Researcher: The target is the Cyn operon transcriptional activator from Pseudomonadota, possibly just one domain of it: MERLKRMSVFAKVVELGSFTAAARQLQMSVSSISQTVAKLEDDLQVKLLNRSTRSLGLTEAGKIYYQGCRRMLYEAPGGA

The starting binder is a nanobody of 112 residues: EVQLVESGGGLVQAGGSLRLSCVASGIIIENNVMAWYRQPPGNERDWVATIVGGRLLYADSVKGRFTVSRDNAKNTLYLQMNSLEPEDTATYYCWDTLNNIWGQGTLVTVSS

Where do they meet?

Modeller: Mostly on target helices, along with the loop residues Gln45 and Val46. The binder's framework Tyr37 and CDR2 Thr50 hydrogen-bond to the backbone of target Asp43 and Leu44, respectively, and its Trp47 rests against Gln45. Binder Val33, Val52 and Leu98 cover a patch formed by target Ala61, Ile64, Tyr65 and Gly68, while CDR3 also reaches target Arg3. Numbering is sequential along each chain, not by an antibody scheme.

Every structure here is computed, and every statement about binding is a prediction from a modelled interface, not a measurement. Each variant makes its swaps in the incumbent, the best binder so far, and is compared with it.

Researcher: Characterise the binding outcome of Gly54 to Ser together with Arg55 to Thr.

Modeller: Improved binding is predicted, so this variant becomes the incumbent. Neither of the original CDR2 residues has a steady contact with the target. Now Ser54 hydrogen-bonds to target Glu60 through both backbone and side chain, and Thr55 bonds to it too. Elsewhere, binder Leu98 picks up target Met72. Short hydroxyl side chains are good donors for a carboxylate, which plausibly explains the gain, though the credit belongs to the pair.

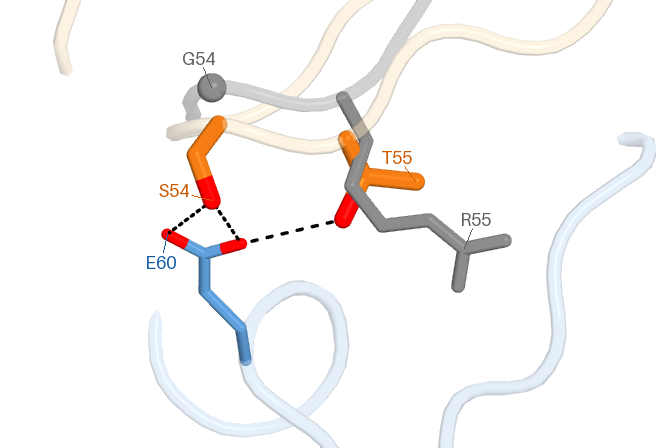
Gly54 to Ser and Arg55 to Thr near target Glu60, with old side chains in gray, new ones in orange and target residues in blue. Throughout, dashed lines are the polar contacts of just the one model drawn; the text follows the consensus of the predictions, so the two can differ.

Researcher: What's the verdict on Leu57 to Ser?

Modeller: Favourable: predicted binding improves, and Ser57 joins the incumbent. In CDR2, the leucine lies against target Val46, whereas the serine hydrogen-bonds to the backbone of target Gln45. The backbone of binder Asn31 also gains a bond to target Arg71. My inference is that this edge of the target loop is better served by a small polar partner than by hydrophobic bulk.

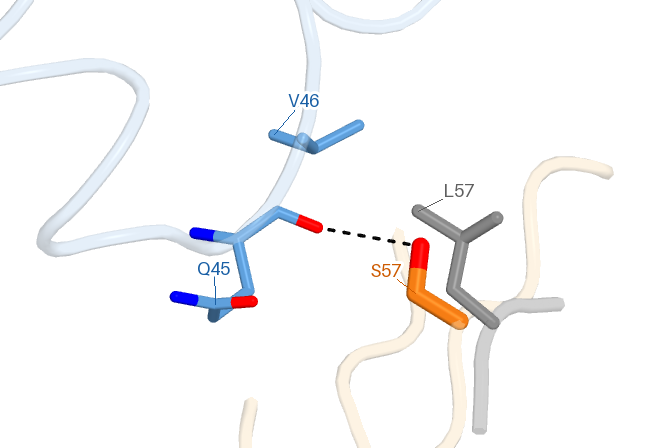
Leu57 to Ser beside target Gln45 and Val46.

Researcher: Does Thr55 to Ile reduce the binder's affinity for the target?

Modeller: Yes, it is predicted to reduce it, so Thr55 stays. Isoleucine is branched like threonine but has no hydroxyl. The hydrogen bond to target Glu60 goes, and the new side chain only grazes Val46, Glu60 and Ala61. That probably leaves a greasy group beside a carboxylate with little packing to compensate.

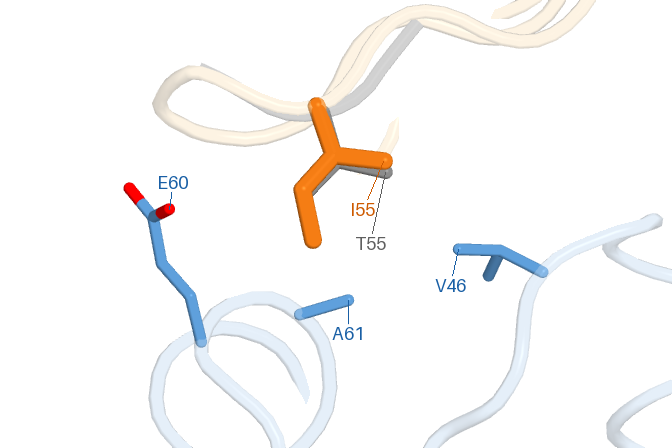
Thr55 to Ile near target Val46, Glu60 and Ala61.

Researcher: Is the Asn31 to Arg variant predicted to bind the target more strongly?

Modeller: No, it appears comparable in the model, and the incumbent keeps Asn31. Both residues hydrogen-bond to target Arg71 through their backbone. A main-chain bond can survive a change of side chain, which may be why this CDR1 position tolerates the swap.

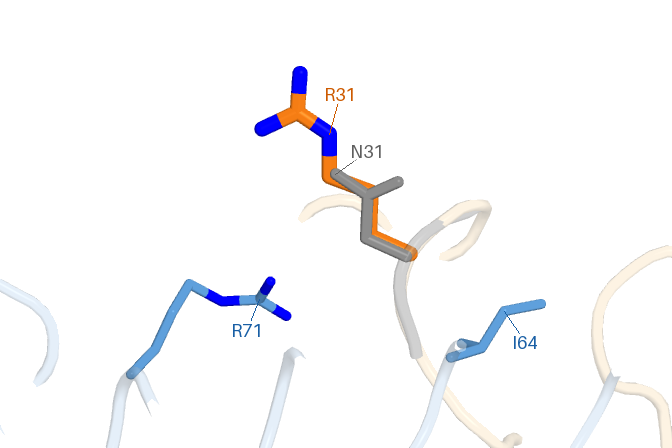
Asn31 to Arg near target Ile64 and Arg71.

Researcher: Is binding lost with Leu98 to Gln?

Modeller: Yes, predicted binding declines, and the leucine stays. In the incumbent, this CDR3 residue sits against target Tyr65 and Gly68 while its backbone hydrogen-bonds to target Arg3. Glutamine keeps the packing but loses that bond, and a new one between binder Asn32 and target Arg71 doesn't rescue it. A polar amide is probably a poor match for this largely nonpolar stretch of helix.

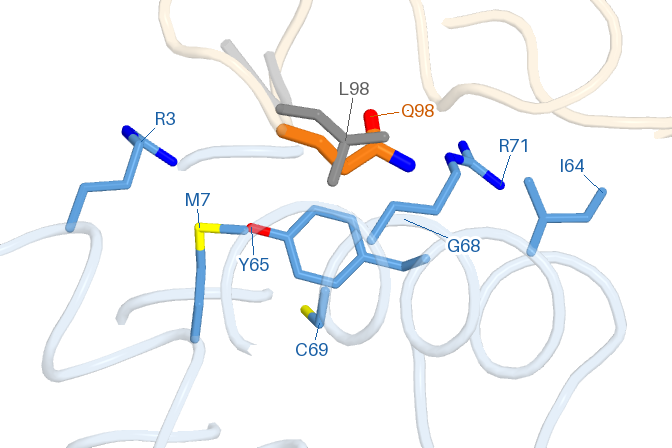
Leu98 to Gln among target residues including Arg3, Tyr65, Gly68 and Arg71.

Researcher: Verdict on Thr97 to Ile combined with Leu98 to Trp?

Modeller: Strongly detrimental in the prediction, so neither is kept. Ile97 still touches target Leu44, as the threonine does, and Trp98 reaches beyond Tyr65 and Gly68 to target Met7 and Cys69. But both positions lose their backbone bonds to target Arg3. Binder Asn100 also lets go of Arg3, and binder Val33 comes away from Tyr65. The added bulk may push CDR3 out of place, though I can't assign that to either swap alone.

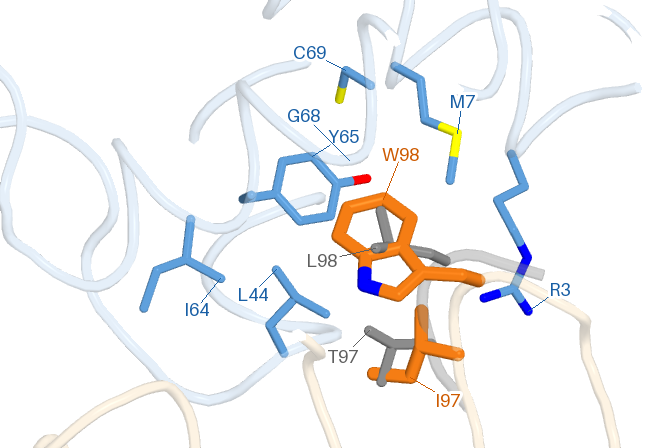
Thr97 to Ile and Leu98 to Trp among target residues including Arg3, Met7, Leu44, Tyr65, Gly68 and Cys69.

Researcher: Characterise the binding outcome of Leu98 to Asn.

Modeller: Severely impaired binding is predicted, and the incumbent stands. Asparagine retains the contact with target Tyr65 but loses Gly68 and the backbone bond to Arg3. Its shape is close to leucine's, which suggests that shape is not enough here and that nonpolar character matters.

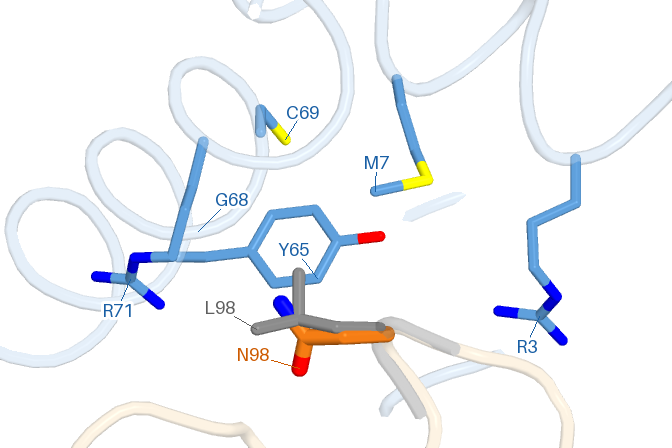
Leu98 to Asn near target Arg3, Tyr65 and Gly68.

Researcher: What's the verdict on Trp95 to His?

Modeller: Neutral. Predicted binding is about unchanged, so Trp95 remains. In the incumbent this CDR3 tryptophan only brushes target Asp43, and histidine makes no lasting contact, so there seems little to lose. Binder Thr50 and Val52 gain contact with target Val46, while Thr55 loses its bond to target Glu60. Those shifts may offset each other.

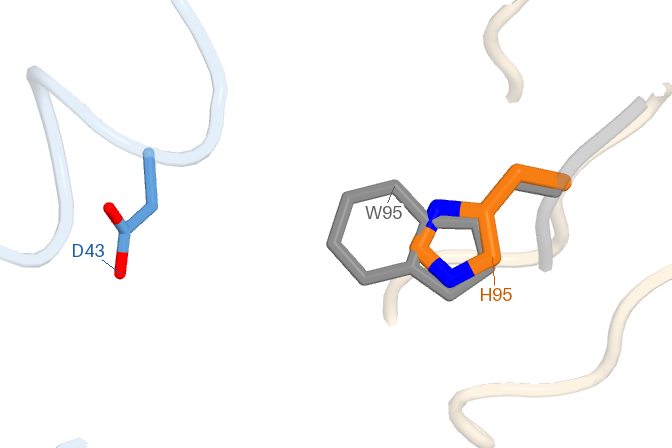
Trp95 to His beside target Asp43.

Researcher: Does Leu98 to Phe reduce the binder's affinity for the target?

Modeller: Yes, the predicted affinity falls sharply, and Leu98 stays. The contacts don't explain it: phenylalanine keeps both the backbone bond to target Arg3 and the packing against Tyr65 and Gly68. A rigid, flat ring may fit less comfortably, but that is a guess. Being hydrophobic is evidently not sufficient.

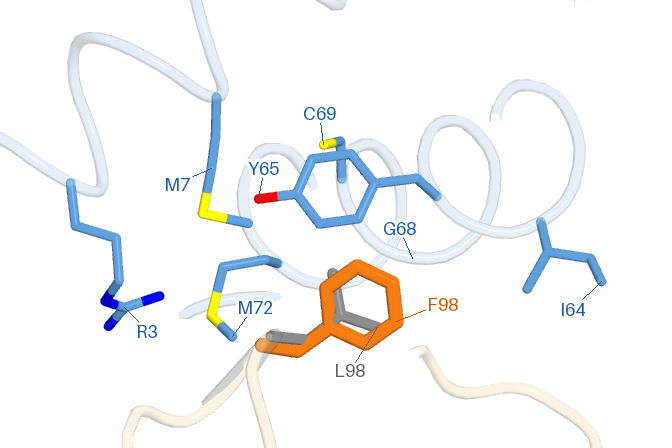
Leu98 to Phe among target residues including Arg3, Tyr65, Gly68 and Met72.

Researcher: Is the variant with Ser54 to Arg and Leu98 to Ile predicted to bind the target more strongly?

Modeller: No, its modelled binding appears comparable, and the incumbent is retained. Arg54 keeps the backbone bond to target Glu60 but lacks the serine's side-chain bond. Ile98 keeps target Tyr65 and Gly68 but loses the bond to Arg3, and binder Thr50 gains contact with target Val46. Isoleucine may be tolerated because it is aliphatic and the same size as leucine, although one swap could be masking the other's effect.

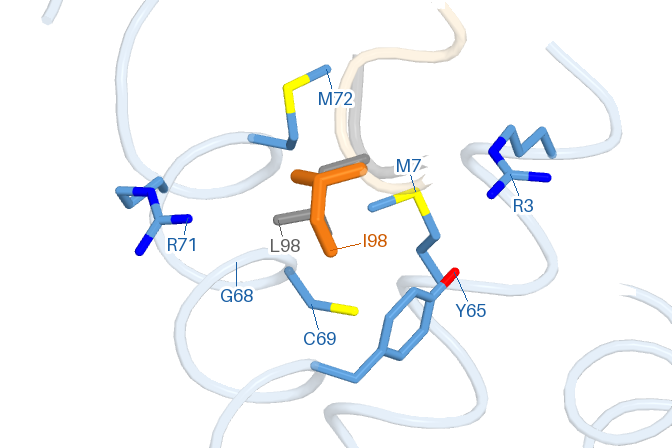
Leu98 to Ile near target Arg3, Tyr65 and Gly68.

Researcher: Is binding lost with Ser57 to Phe?

Modeller: Yes, predicted binding declines steeply, so Ser57 is kept. Phenylalanine gives up the hydrogen bond to the backbone of target Gln45 and leans on Val46 instead, which binder Thr50 now touches too. That resembles the original leucine's arrangement, and again suggests that hydrophobic contact is a poor trade for the serine's bond.

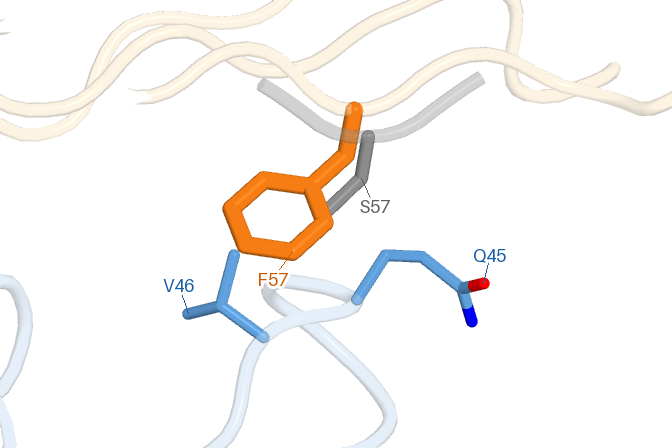
Ser57 to Phe beside target Gln45 and Val46.

Researcher: Verdict on Gly53 to Asp plus Leu98 to Thr?

Modeller: Highly detrimental by prediction, and both are dropped. In the incumbent, CDR2's Gly53 lightly touches target Glu60 and Ile64, while Leu98 meets Arg3, Tyr65 and Gly68. The variant can't be placed on the target with confidence, so I have no new contacts to describe. An acid near Glu60 and a smaller, more polar residue at 98 are both plausible culprits.

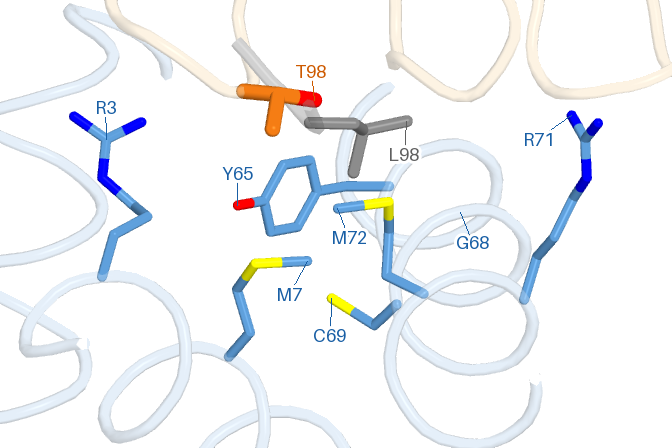
Leu98 to Thr, with target residues including Arg3, Tyr65 and Gly68.

Researcher: Characterise the binding outcome of Gly53 to Glu.

Modeller: Impaired binding is predicted, and the glycine stays. Glutamate makes fuller contact with target Glu60 and Ile64 than glycine does, but it brings its negative charge close to that of Glu60. Binder Asn31 also loses its backbone bond to target Arg71. Repulsion probably contributes, and simply adding a side chain here may cost something too.

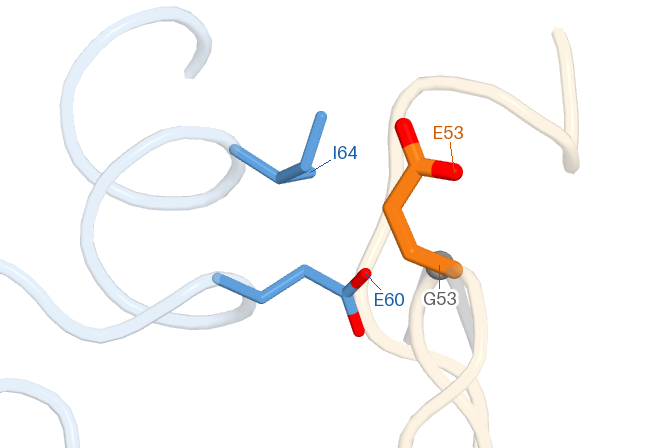
Gly53 to Glu beside target Glu60 and Ile64.

Researcher: What's the verdict on Gly53 to Asn?

Modeller: Very unfavourable, with much weaker predicted binding, so Gly53 stays again. Asparagine settles against target Glu60 and Ile64 and even hydrogen-bonds to Glu60. However, binder Ser54 loses its backbone bond to that glutamate, and Thr55 loses its bond as well. Since a neutral residue also does badly, charge can't be the whole story. Glycine's small size or backbone freedom probably lets this loop sit properly.

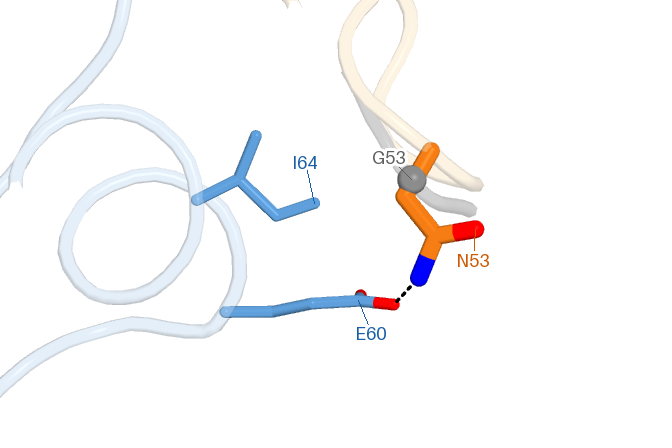
Gly53 to Asn beside target Glu60 and Ile64.

Researcher: Does Thr50 to Ile with Thr55 to Asn reduce the binder's affinity for the target?

Modeller: Yes, a large reduction is predicted, and both threonines remain. In the incumbent, Thr50 bonds to the backbone of target Leu44, and Thr55 to target Glu60. The model finds no reliable placement for the variant. Isoleucine has no hydroxyl to offer Leu44, and asparagine has a different reach from threonine, but their effects can't be separated.

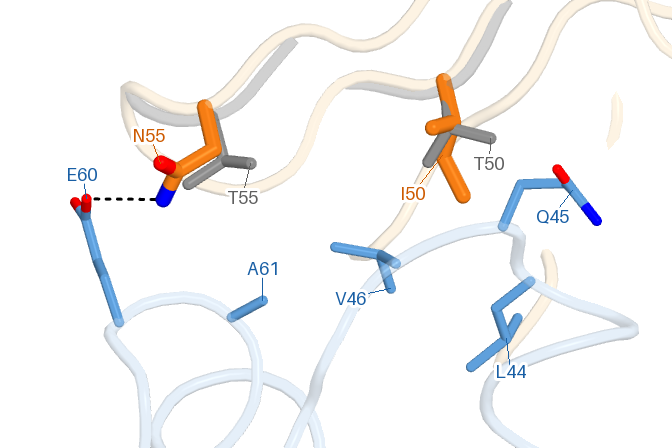
Thr50 to Ile and Thr55 to Asn, with target Leu44, Gln45, Val46, Glu60 and Ala61.

Researcher: Is the Thr97 to Ser variant predicted to bind the target more strongly?

Modeller: Yes, it appears to bind more strongly in the model, and it becomes the incumbent. Serine keeps the backbone bond to target Arg3 but gives up threonine's contact with target Leu44. Binder Val33 and Trp95 now close against Leu44 instead. Removing a methyl group may make room for these hydrophobic neighbours to pack better.

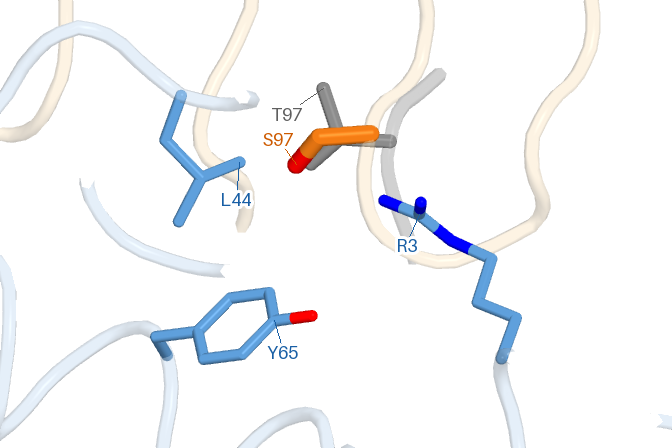
Thr97 to Ser near target Arg3, Leu44 and Tyr65.

Researcher: With Ser97 in place, is binding lost with Ser57 to Phe?

Modeller: Yes, predicted binding again declines steeply, and the incumbent holds. The ring once more trades the bond to the backbone of target Gln45 for contact with Val46. This time binder Thr55 also loses a backbone bond to target Glu60. A similar penalty in both backgrounds suggests a local preference for the small hydroxyl side chain.

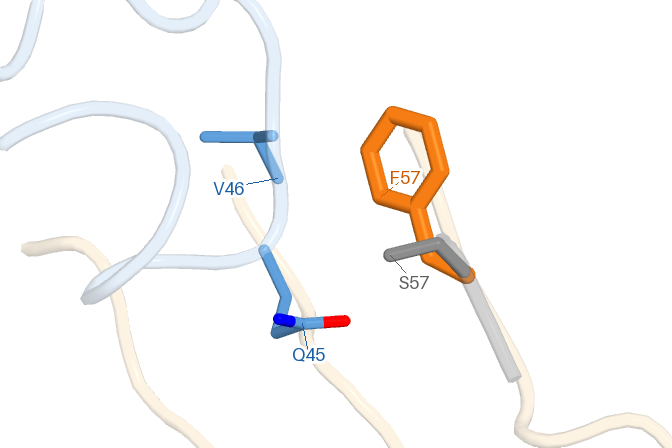
Ser57 to Phe in the Ser97 background, beside target Gln45 and Val46.

Researcher: Which design comes out best overall?

Modeller: The one carrying Gly54 to Ser, Arg55 to Thr, Leu57 to Ser and Thr97 to Ser. It is predicted to bind far better than the starting nanobody, with a confidently modelled interface: EVQLVESGGGLVQAGGSLRLSCVASGIIIENNVMAWYRQPPGNERDWVATIVGSTLSYADSVKGRFTVSRDNAKNTLYLQMNSLEPEDTATYYCWDSLNNIWGQGTLVTVSS

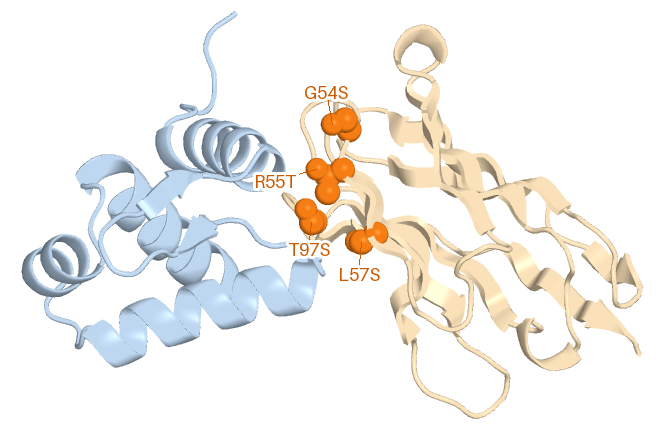
The whole final complex, with the target in pale blue, the binder in pale orange and side chains that differ from the start as orange spheres.

Researcher: What does this target want from a binder?

Modeller: The predictions favour small hydroxyl side chains in CDR2: Ser54 and Thr55 facing target Glu60, and Thr50 and Ser57 bonding to the backbone of target Leu44 and Gln45. Binder Tyr37 and Trp47 support the same stretch of the target, and Val52 covers target Ala61 and Ile64, though those three are not varied here.

In CDR3, the predictions favour serine at 97, with its backbone bonded to target Arg3 and room for binder Val33 and Trp95 to reach target Leu44. Position 98 suits a medium-sized aliphatic residue such as leucine, which in the final model lies against target Met7, Gly68 and Met72. Position 31 looks more forgiving, as it meets target Arg71 through its backbone.

They disfavour replacing the binder's Gly53, putting hydrophobic bulk at 55 or 57, and placing amide or aromatic side chains at 98.